Side-chain changes in a minibinder for a Leptonema NUDIX hydrolase

The starting design was a 76-residue minibinder with three helices and a C-terminal loop, set against a NUDIX hydrolase from Leptonema. All structures and outcomes here were computed, and none was checked by experiment.

Target sequence, possibly a single domain of the enzyme: MEPGWFQVTLKLFLWHEGRYLALRDSHSGFGDLPGGRIGRDESVNLPAALEREVVEELGGAVQVEFHPEPITLFSHYVLKDSAPAFAFVFEGRLKSGQLQLSDEHTDLFWMKASDDPSTLFVGTMLDGVQKYLATNPLSRINENR

Starting binder sequence: SELSPEEKAELRARFAELRAEYVEVAKGKVSPASIARMSELLKQMSDIAFAIDDFSDLAELAEEQGIKDGQIPLPN

Predicted starting complex, target first:
Amino acid sequence: MEPGWFQVTLKLFLWHEGRYLALRDSHSGFGDLPGGRIGRDESVNLPAALEREVVEELGGAVQVEFHPEPITLFSHYVLKDSAPAFAFVFEGRLKSGQLQLSDEHTDLFWMKASDDPSTLFVGTMLDGVQKYLATNPLSRINENR
Amino acid sequence: SELSPEEKAELRARFAELRAEYVEVAKGKVSPASIARMSELLKQMSDIAFAIDDFSDLAELAEEQGIKDGQIPLPN
Repeated sequence: MEPGWFQVTLKLFLWHEGRYLALRDSHSGFGDLPGGRIGRDESVNLPAALEREVVEELGGAVQVEFHPEPITLFSHYVLKDSAPAFAFVFEGRLKSGQLQLSDEHTDLFWMKASDDPSTLFVGTMLDGVQKYLATNPLSRINENR
Repeated sequence: SELSPEEKAELRARFAELRAEYVEVAKGKVSPASIARMSELLKQMSDIAFAIDDFSDLAELAEEQGIKDGQIPLPN
């Protein structure tokens, strides 16, 4: 069996005052999280790639602090490339700065952990959000008050 | 077992009906109800694409409607 080729996406649960940031995709209207696909040369430093995505999608004025290792992961499929992909899920906190959304997102929402994510997220993104929320993130976020 | 040409034709016709409904729902206001309906339609269309092993119609819809890869349900 030959090794497979997989794309990698990074997604961030960014917490502020007990709520996590969700975004609305400007084209589909479905929910999304900060993050995106990484380039071939970014595989050696995932935290740096995630920081680049944060700046691109939320603006250069924000200061975030996140764990350098993913909390969990989920799978999805890239239709146009007929290829599997993994989304690595990171967890962090908004420390300071104003959010400035890019043209890729029309709205932002500060979601409670108890909110039903299916009101916003669909597909494998919904599966991933549900998986992450099942890890009881508030115990981690509240523990470090 | 493999699907007959008639069974594939029925599934393609069903896909076309689901696609038409998706497009109509997508024209409306975004709401939790419309998101739930669009999600169910995508799930059924994805199931068909996997059953007939043909993703061309689903990929076309995703491109036209701006549906990202993580927004497509995968079969169980």

The binder's first two helices gathered around the target's F30 and its stretch from T119 to V122. The third helix reached target L79, while the loop ran past target D25, V78 and T124. Each design below was made from, and compared with, the best design so far.

The first change was I35→P, in the binder's second helix, where isoleucine lay against target F30, T119 and L120. According to the structural model, it greatly decreased binding. Proline only grazed that patch, and binder Y22, P32 and L42 lost their contacts too. Proline lacks the backbone NH that a helix uses for hydrogen bonding, so it may have distorted the helix as well as removing hydrophobic surface.

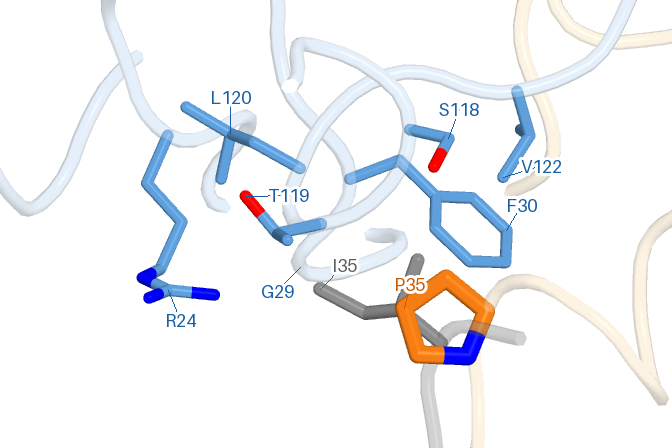
I35→P near target F30, T119 and L120, with the old side chain gray, the new one orange and target residues blue. These views use one predicted model apiece and draw its polar contacts as dashes; the description keeps to bonds found in a majority of the models.

The next design combined S39→T and L74→Q. Binder S39, in the second helix, touched target V122, and L74, in the loop, touched target H76, Y77 and T124. With both installed, the binder was predicted to be far inferior. Threonine scarcely reached V122, and glutamine kept only T124. A polar amide may suit the aromatic patch poorly, but either change could have been responsible.

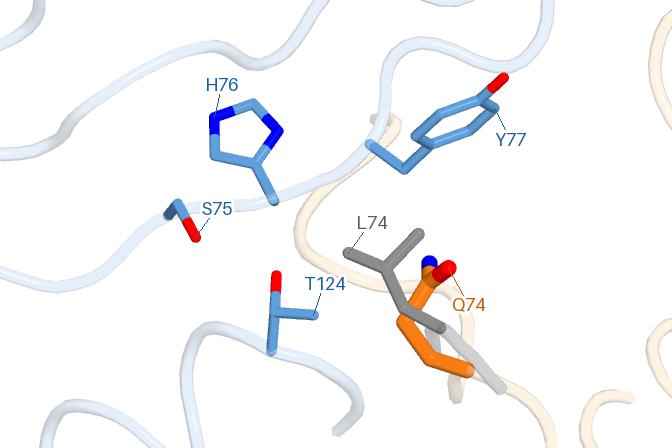
L74→Q beside target H76, Y77 and T124.

Q65→E altered a third-helix residue that only brushed target H27 and S28. It had essentially no effect on predicted binding and was not kept. Glutamate stayed just as peripheral, which probably explains why its charge was tolerated. Binder D69 gained a hydrogen bond to the backbone of target L79, without evident benefit.

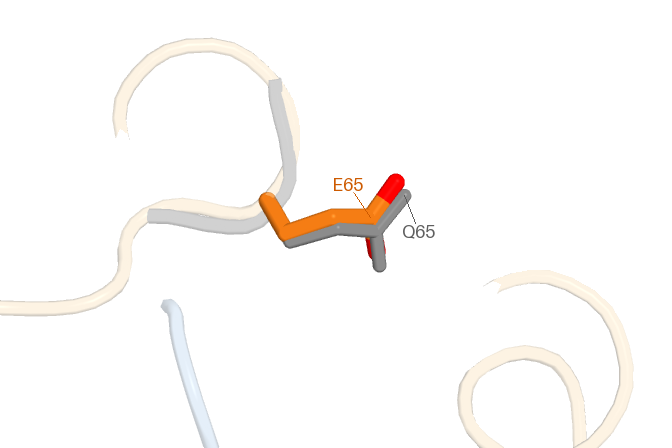
Q65→E, with no target residue close enough to be drawn.

M38→I replaced a second-helix methionine resting on target F30. In the model, this sharply decreased binding. Isoleucine still met F30, but binder Y22 and L42 lost that ring and S39 lost target V122, despite some new loop contacts. A side chain that branches near the backbone may have fitted this cluster less well than flexible methionine.

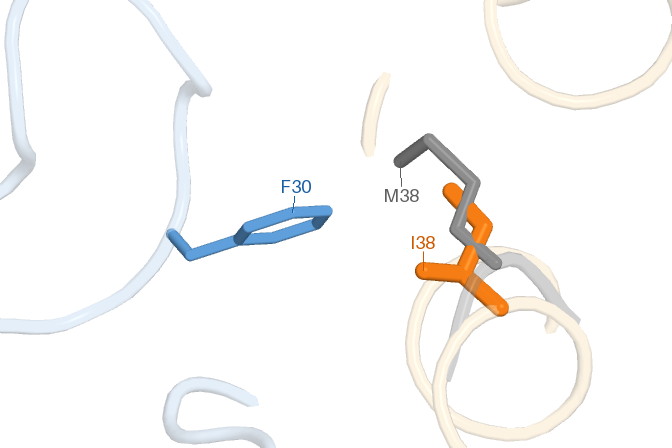
M38→I next to target F30.

G66→V and Q71→R came together in the binder's loop. Glycine skirted target D25, H27 and S28, while glutamine hydrogen-bonded to target S28 and touched F30 and V122. The resulting binder was expected to be much inferior, and it could not be placed reliably on the target. Valine might have strained the loop, or arginine might have suited the hydrophobic neighbors badly, but the two effects could not be separated.

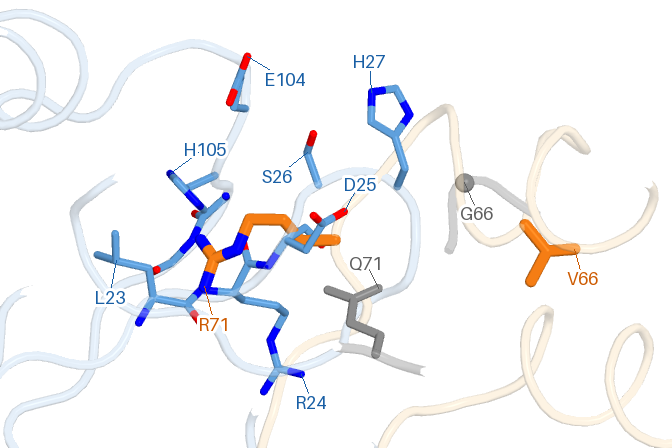
Q71→R and G66→V laid onto the earlier design's pose, with target D25, S26 and H27.

D69→P changed a loop aspartate that lay against target V78. It improved predicted binding, and this became the best design so far. Proline kept the V78 contact, and binder V30 gained one with target R24. A nonpolar ring is a plausible partner for valine, and it may also have held the loop in a useful shape.

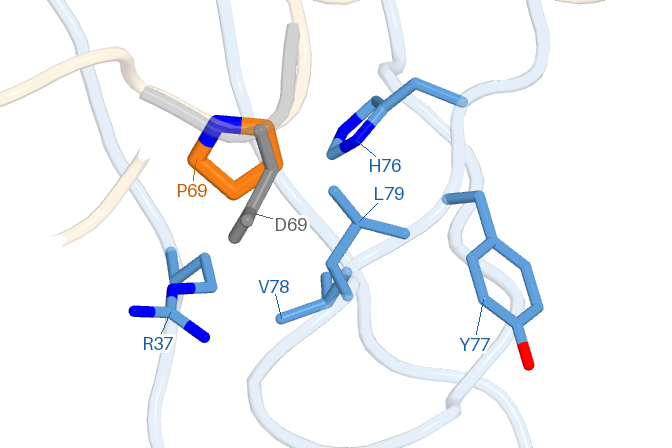
D69→P near target Y77, V78 and L79.

With P69 carried forward, the next design paired Y22→I with Q65→M. The tyrosine, in the binder's first helix, touched target F30, and the glutamine sat at the fringe near target H27 and S28. According to the model, the pair decreased binding substantially. Isoleucine made no lasting contact, while methionine remained peripheral. Loss of the aromatic contact was the likelier cause, though neither change was tested alone.

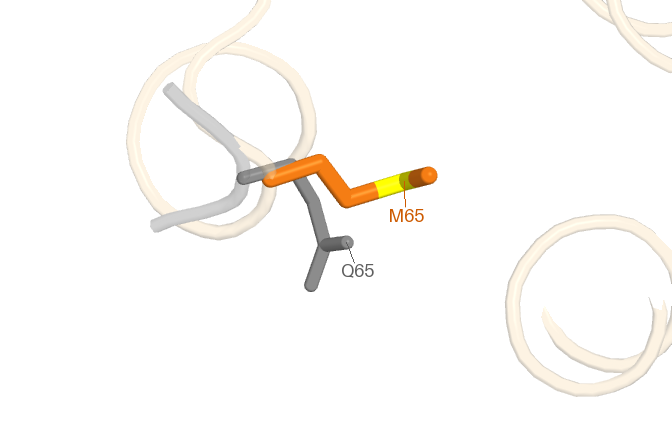
Q65→M, with no target residue near enough to be shown.

L58→I moved the branch point of a third-helix side chain that touched target L79. With it installed, the binder was predicted to be far inferior and had no dependable docking position. The contacts did not explain so large an effect, although isoleucine's different shape and lower preference for helices may have contributed.

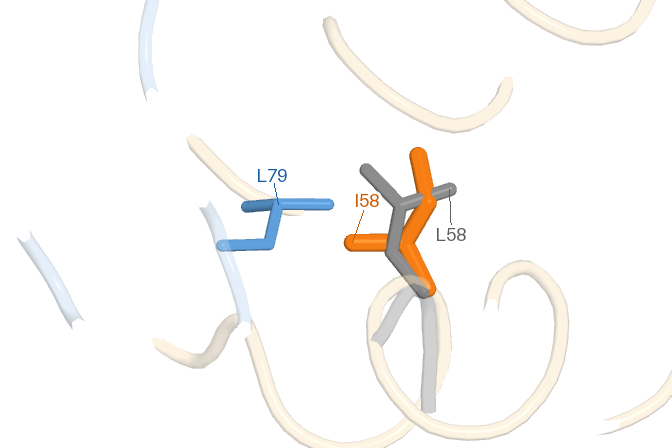
L58→I laid onto the earlier design's pose, beside target L79.

K68→M replaced a loop lysine that formed a salt bridge with target D25. It weakened predicted binding. Methionine still touched D25, and binder L74 lost target Y77. Since methionine offers similar reach without a charge, the result suggested that the electrostatic pairing mattered.

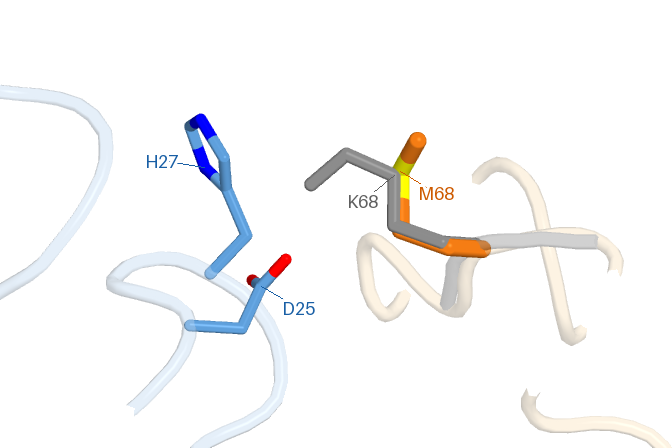
K68→M beside target D25 and H27.

I35→Y was combined with P69→G, replacing the binder's contacts with target F30, T119 and L120 at one site and with V78 at the other. The model indicated a large decrease in binding and gave no trustworthy pose. Tyrosine could have crowded the patch and glycine could have loosened the loop, but their shares were unknown.

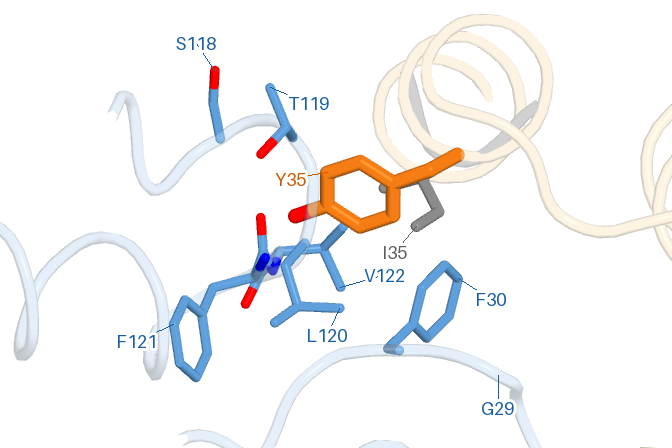
I35→Y laid onto the earlier design's pose, near target F30, T119 and L120.

I72→E changed a loop isoleucine that lay against target L79. This binder was computed to be much inferior, with its position on the target uncertain. A carboxylate is costly to shield from water, so it was probably a poor substitute beside leucine.

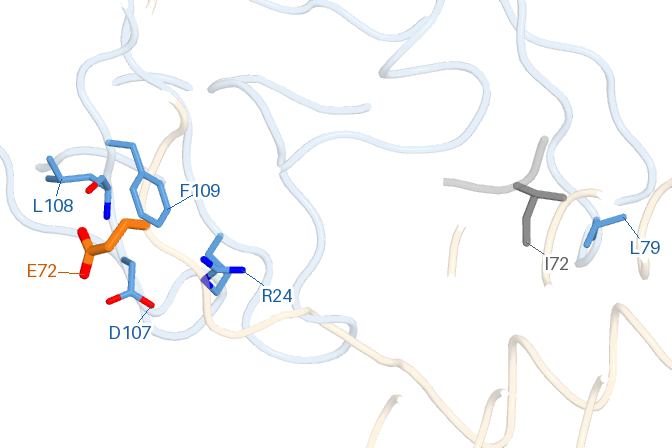
I72→E laid onto the earlier design's pose, with target L79 and R24.

G70→P altered the loop glycine whose backbone hydrogen-bonded to target T124 and M125. It severely weakened predicted binding, and no convincing complex emerged. Proline cannot donate a backbone hydrogen bond and allows far fewer conformations than glycine, either of which could have broken this pairing.

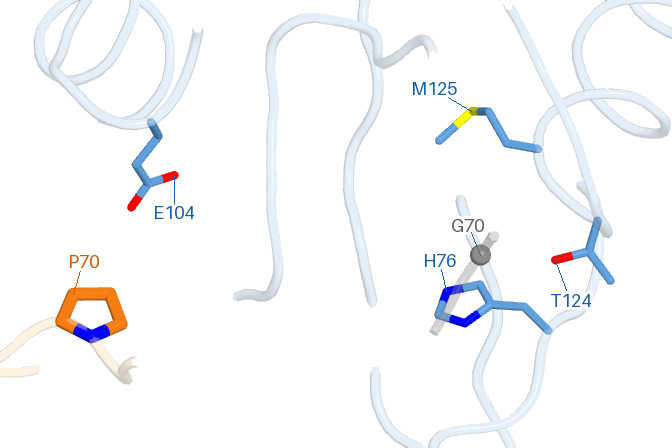
G70→P laid onto the earlier design's pose, near target T124 and M125.

G66→D added a side chain where the binder's loop passed lightly by target D25, H27 and S28. According to the model, it greatly decreased binding. Aspartate reached H27, but binder V30 lost target R24. Just past the end of a helix, this position may need glycine's backbone freedom, which would also fit the earlier design containing valine here.

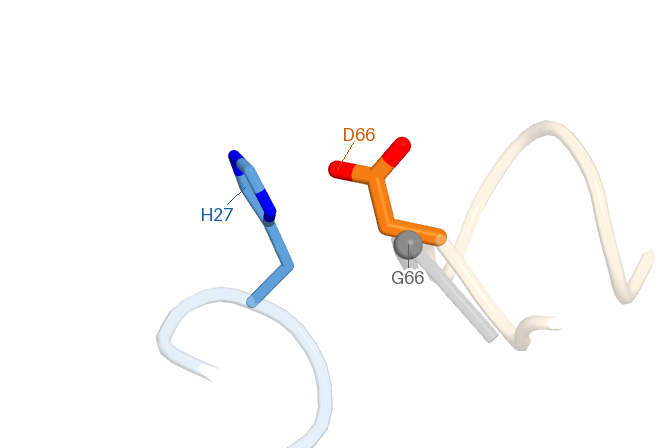
G66→D next to target H27.

Q65→L and P69→I replaced the binder's fringe glutamine near target H27 and S28 and its proline on target V78. With these installed, the binder was predicted to be far inferior and could not be docked with confidence. Proline's rigidity may have mattered more than its nonpolar surface, though the accompanying leucine left that unproven.

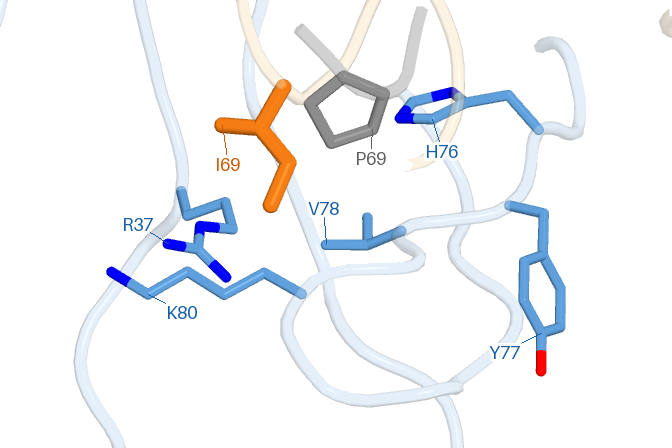
P69→I near target Y77, V78 and K80.

I35→E put an acidic side chain in place of the second-helix isoleucine touching target F30, T119 and L120. It strongly weakened predicted binding, leaving the binder without a credible pose. Glutamate is comfortable in helices, so the likelier problem was a charge on a mostly hydrophobic patch.

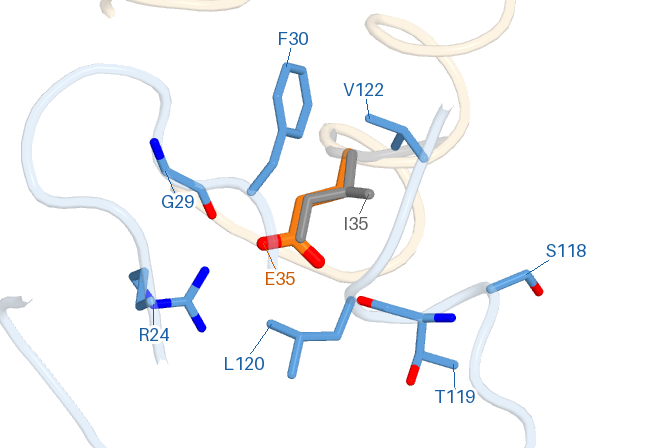
I35→E laid onto the earlier design's pose, near target F30, T119 and L120.

Q71→F and L74→I both changed the binder's loop. Glutamine hydrogen-bonded to target S28 and touched F30 and V122, while leucine now lay against target Y77 and T124. According to the model, the pair increased binding, making this the best design so far. Phenylalanine gave up the hydrogen bond but spread across target D25, S28, F30, D32 and V122, and isoleucine kept leucine's partners. Binder K68 added a salt bridge to target D32, while binder P32 lost target T119. The ring's broader coverage may explain the gain, but neither change was isolated.

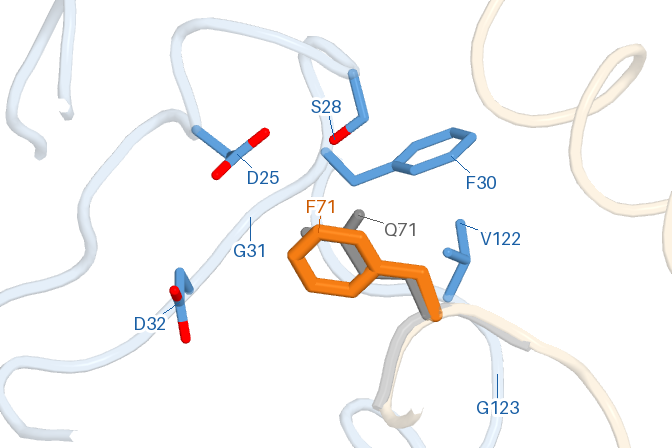
Q71→F among target D25, S28, F30, D32 and V122.

On that background came I35→Q and I72→Q. Binder I35 now touched target F30 and L120, and I72 only grazed target G123 and T124. With both glutamines, the binder was expected to be far inferior, and its placement was unreliable. This agreed with a preference for nonpolar side chains at these positions, without showing which mattered more.

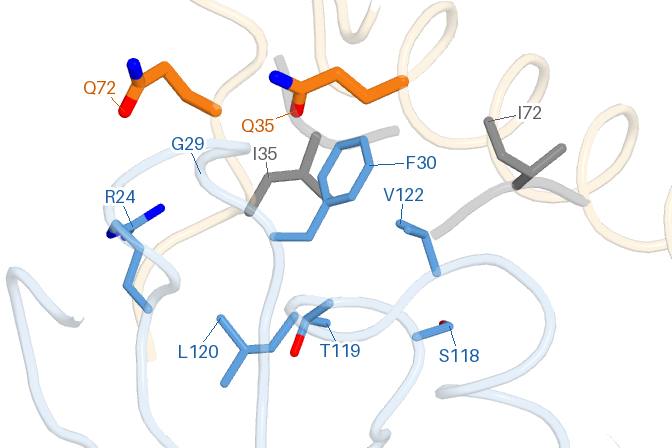
I35→Q and I72→Q, with target F30, T119, L120 and V122.

The best design overall carried D69→P, Q71→F and L74→I. It was predicted to bind better than the start, with a confidently modelled interface.

Final binder sequence: SELSPEEKAELRARFAELRAEYVEVAKGKVSPASIARMSELLKQMSDIAFAIDDFSDLAELAEEQGIKPGFIPIPN

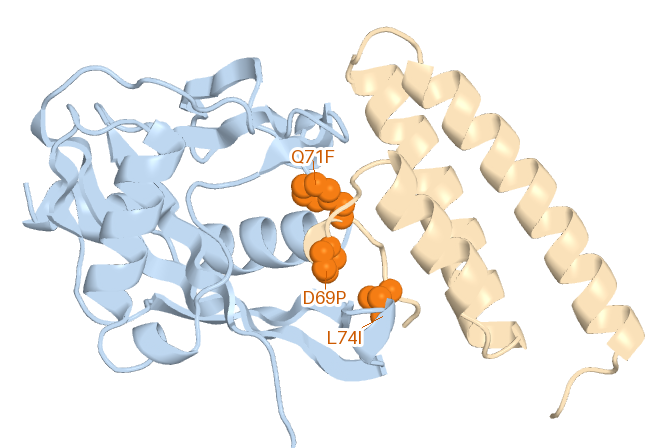
The final complex, with the target pale blue, the binder pale orange and the side chains that differ from the start as orange spheres.

The predictions favored a well-fitted hydrophobic cluster around target F30, built from binder I35, M38, L42 and F71, with L58 on target L79 and I74 against target Y77 and T124. In the binder's loop they favored a positive charge at 68 for target D25 and D32, proline at 69 over target V78, glycine at 70 for backbone pairing with target T124 and M125, and glycine at 66. They disfavored acidic residues at binder positions 35, 66 and 72, proline at 35 or 70, and even the conservative-looking isoleucine at 38 or 58.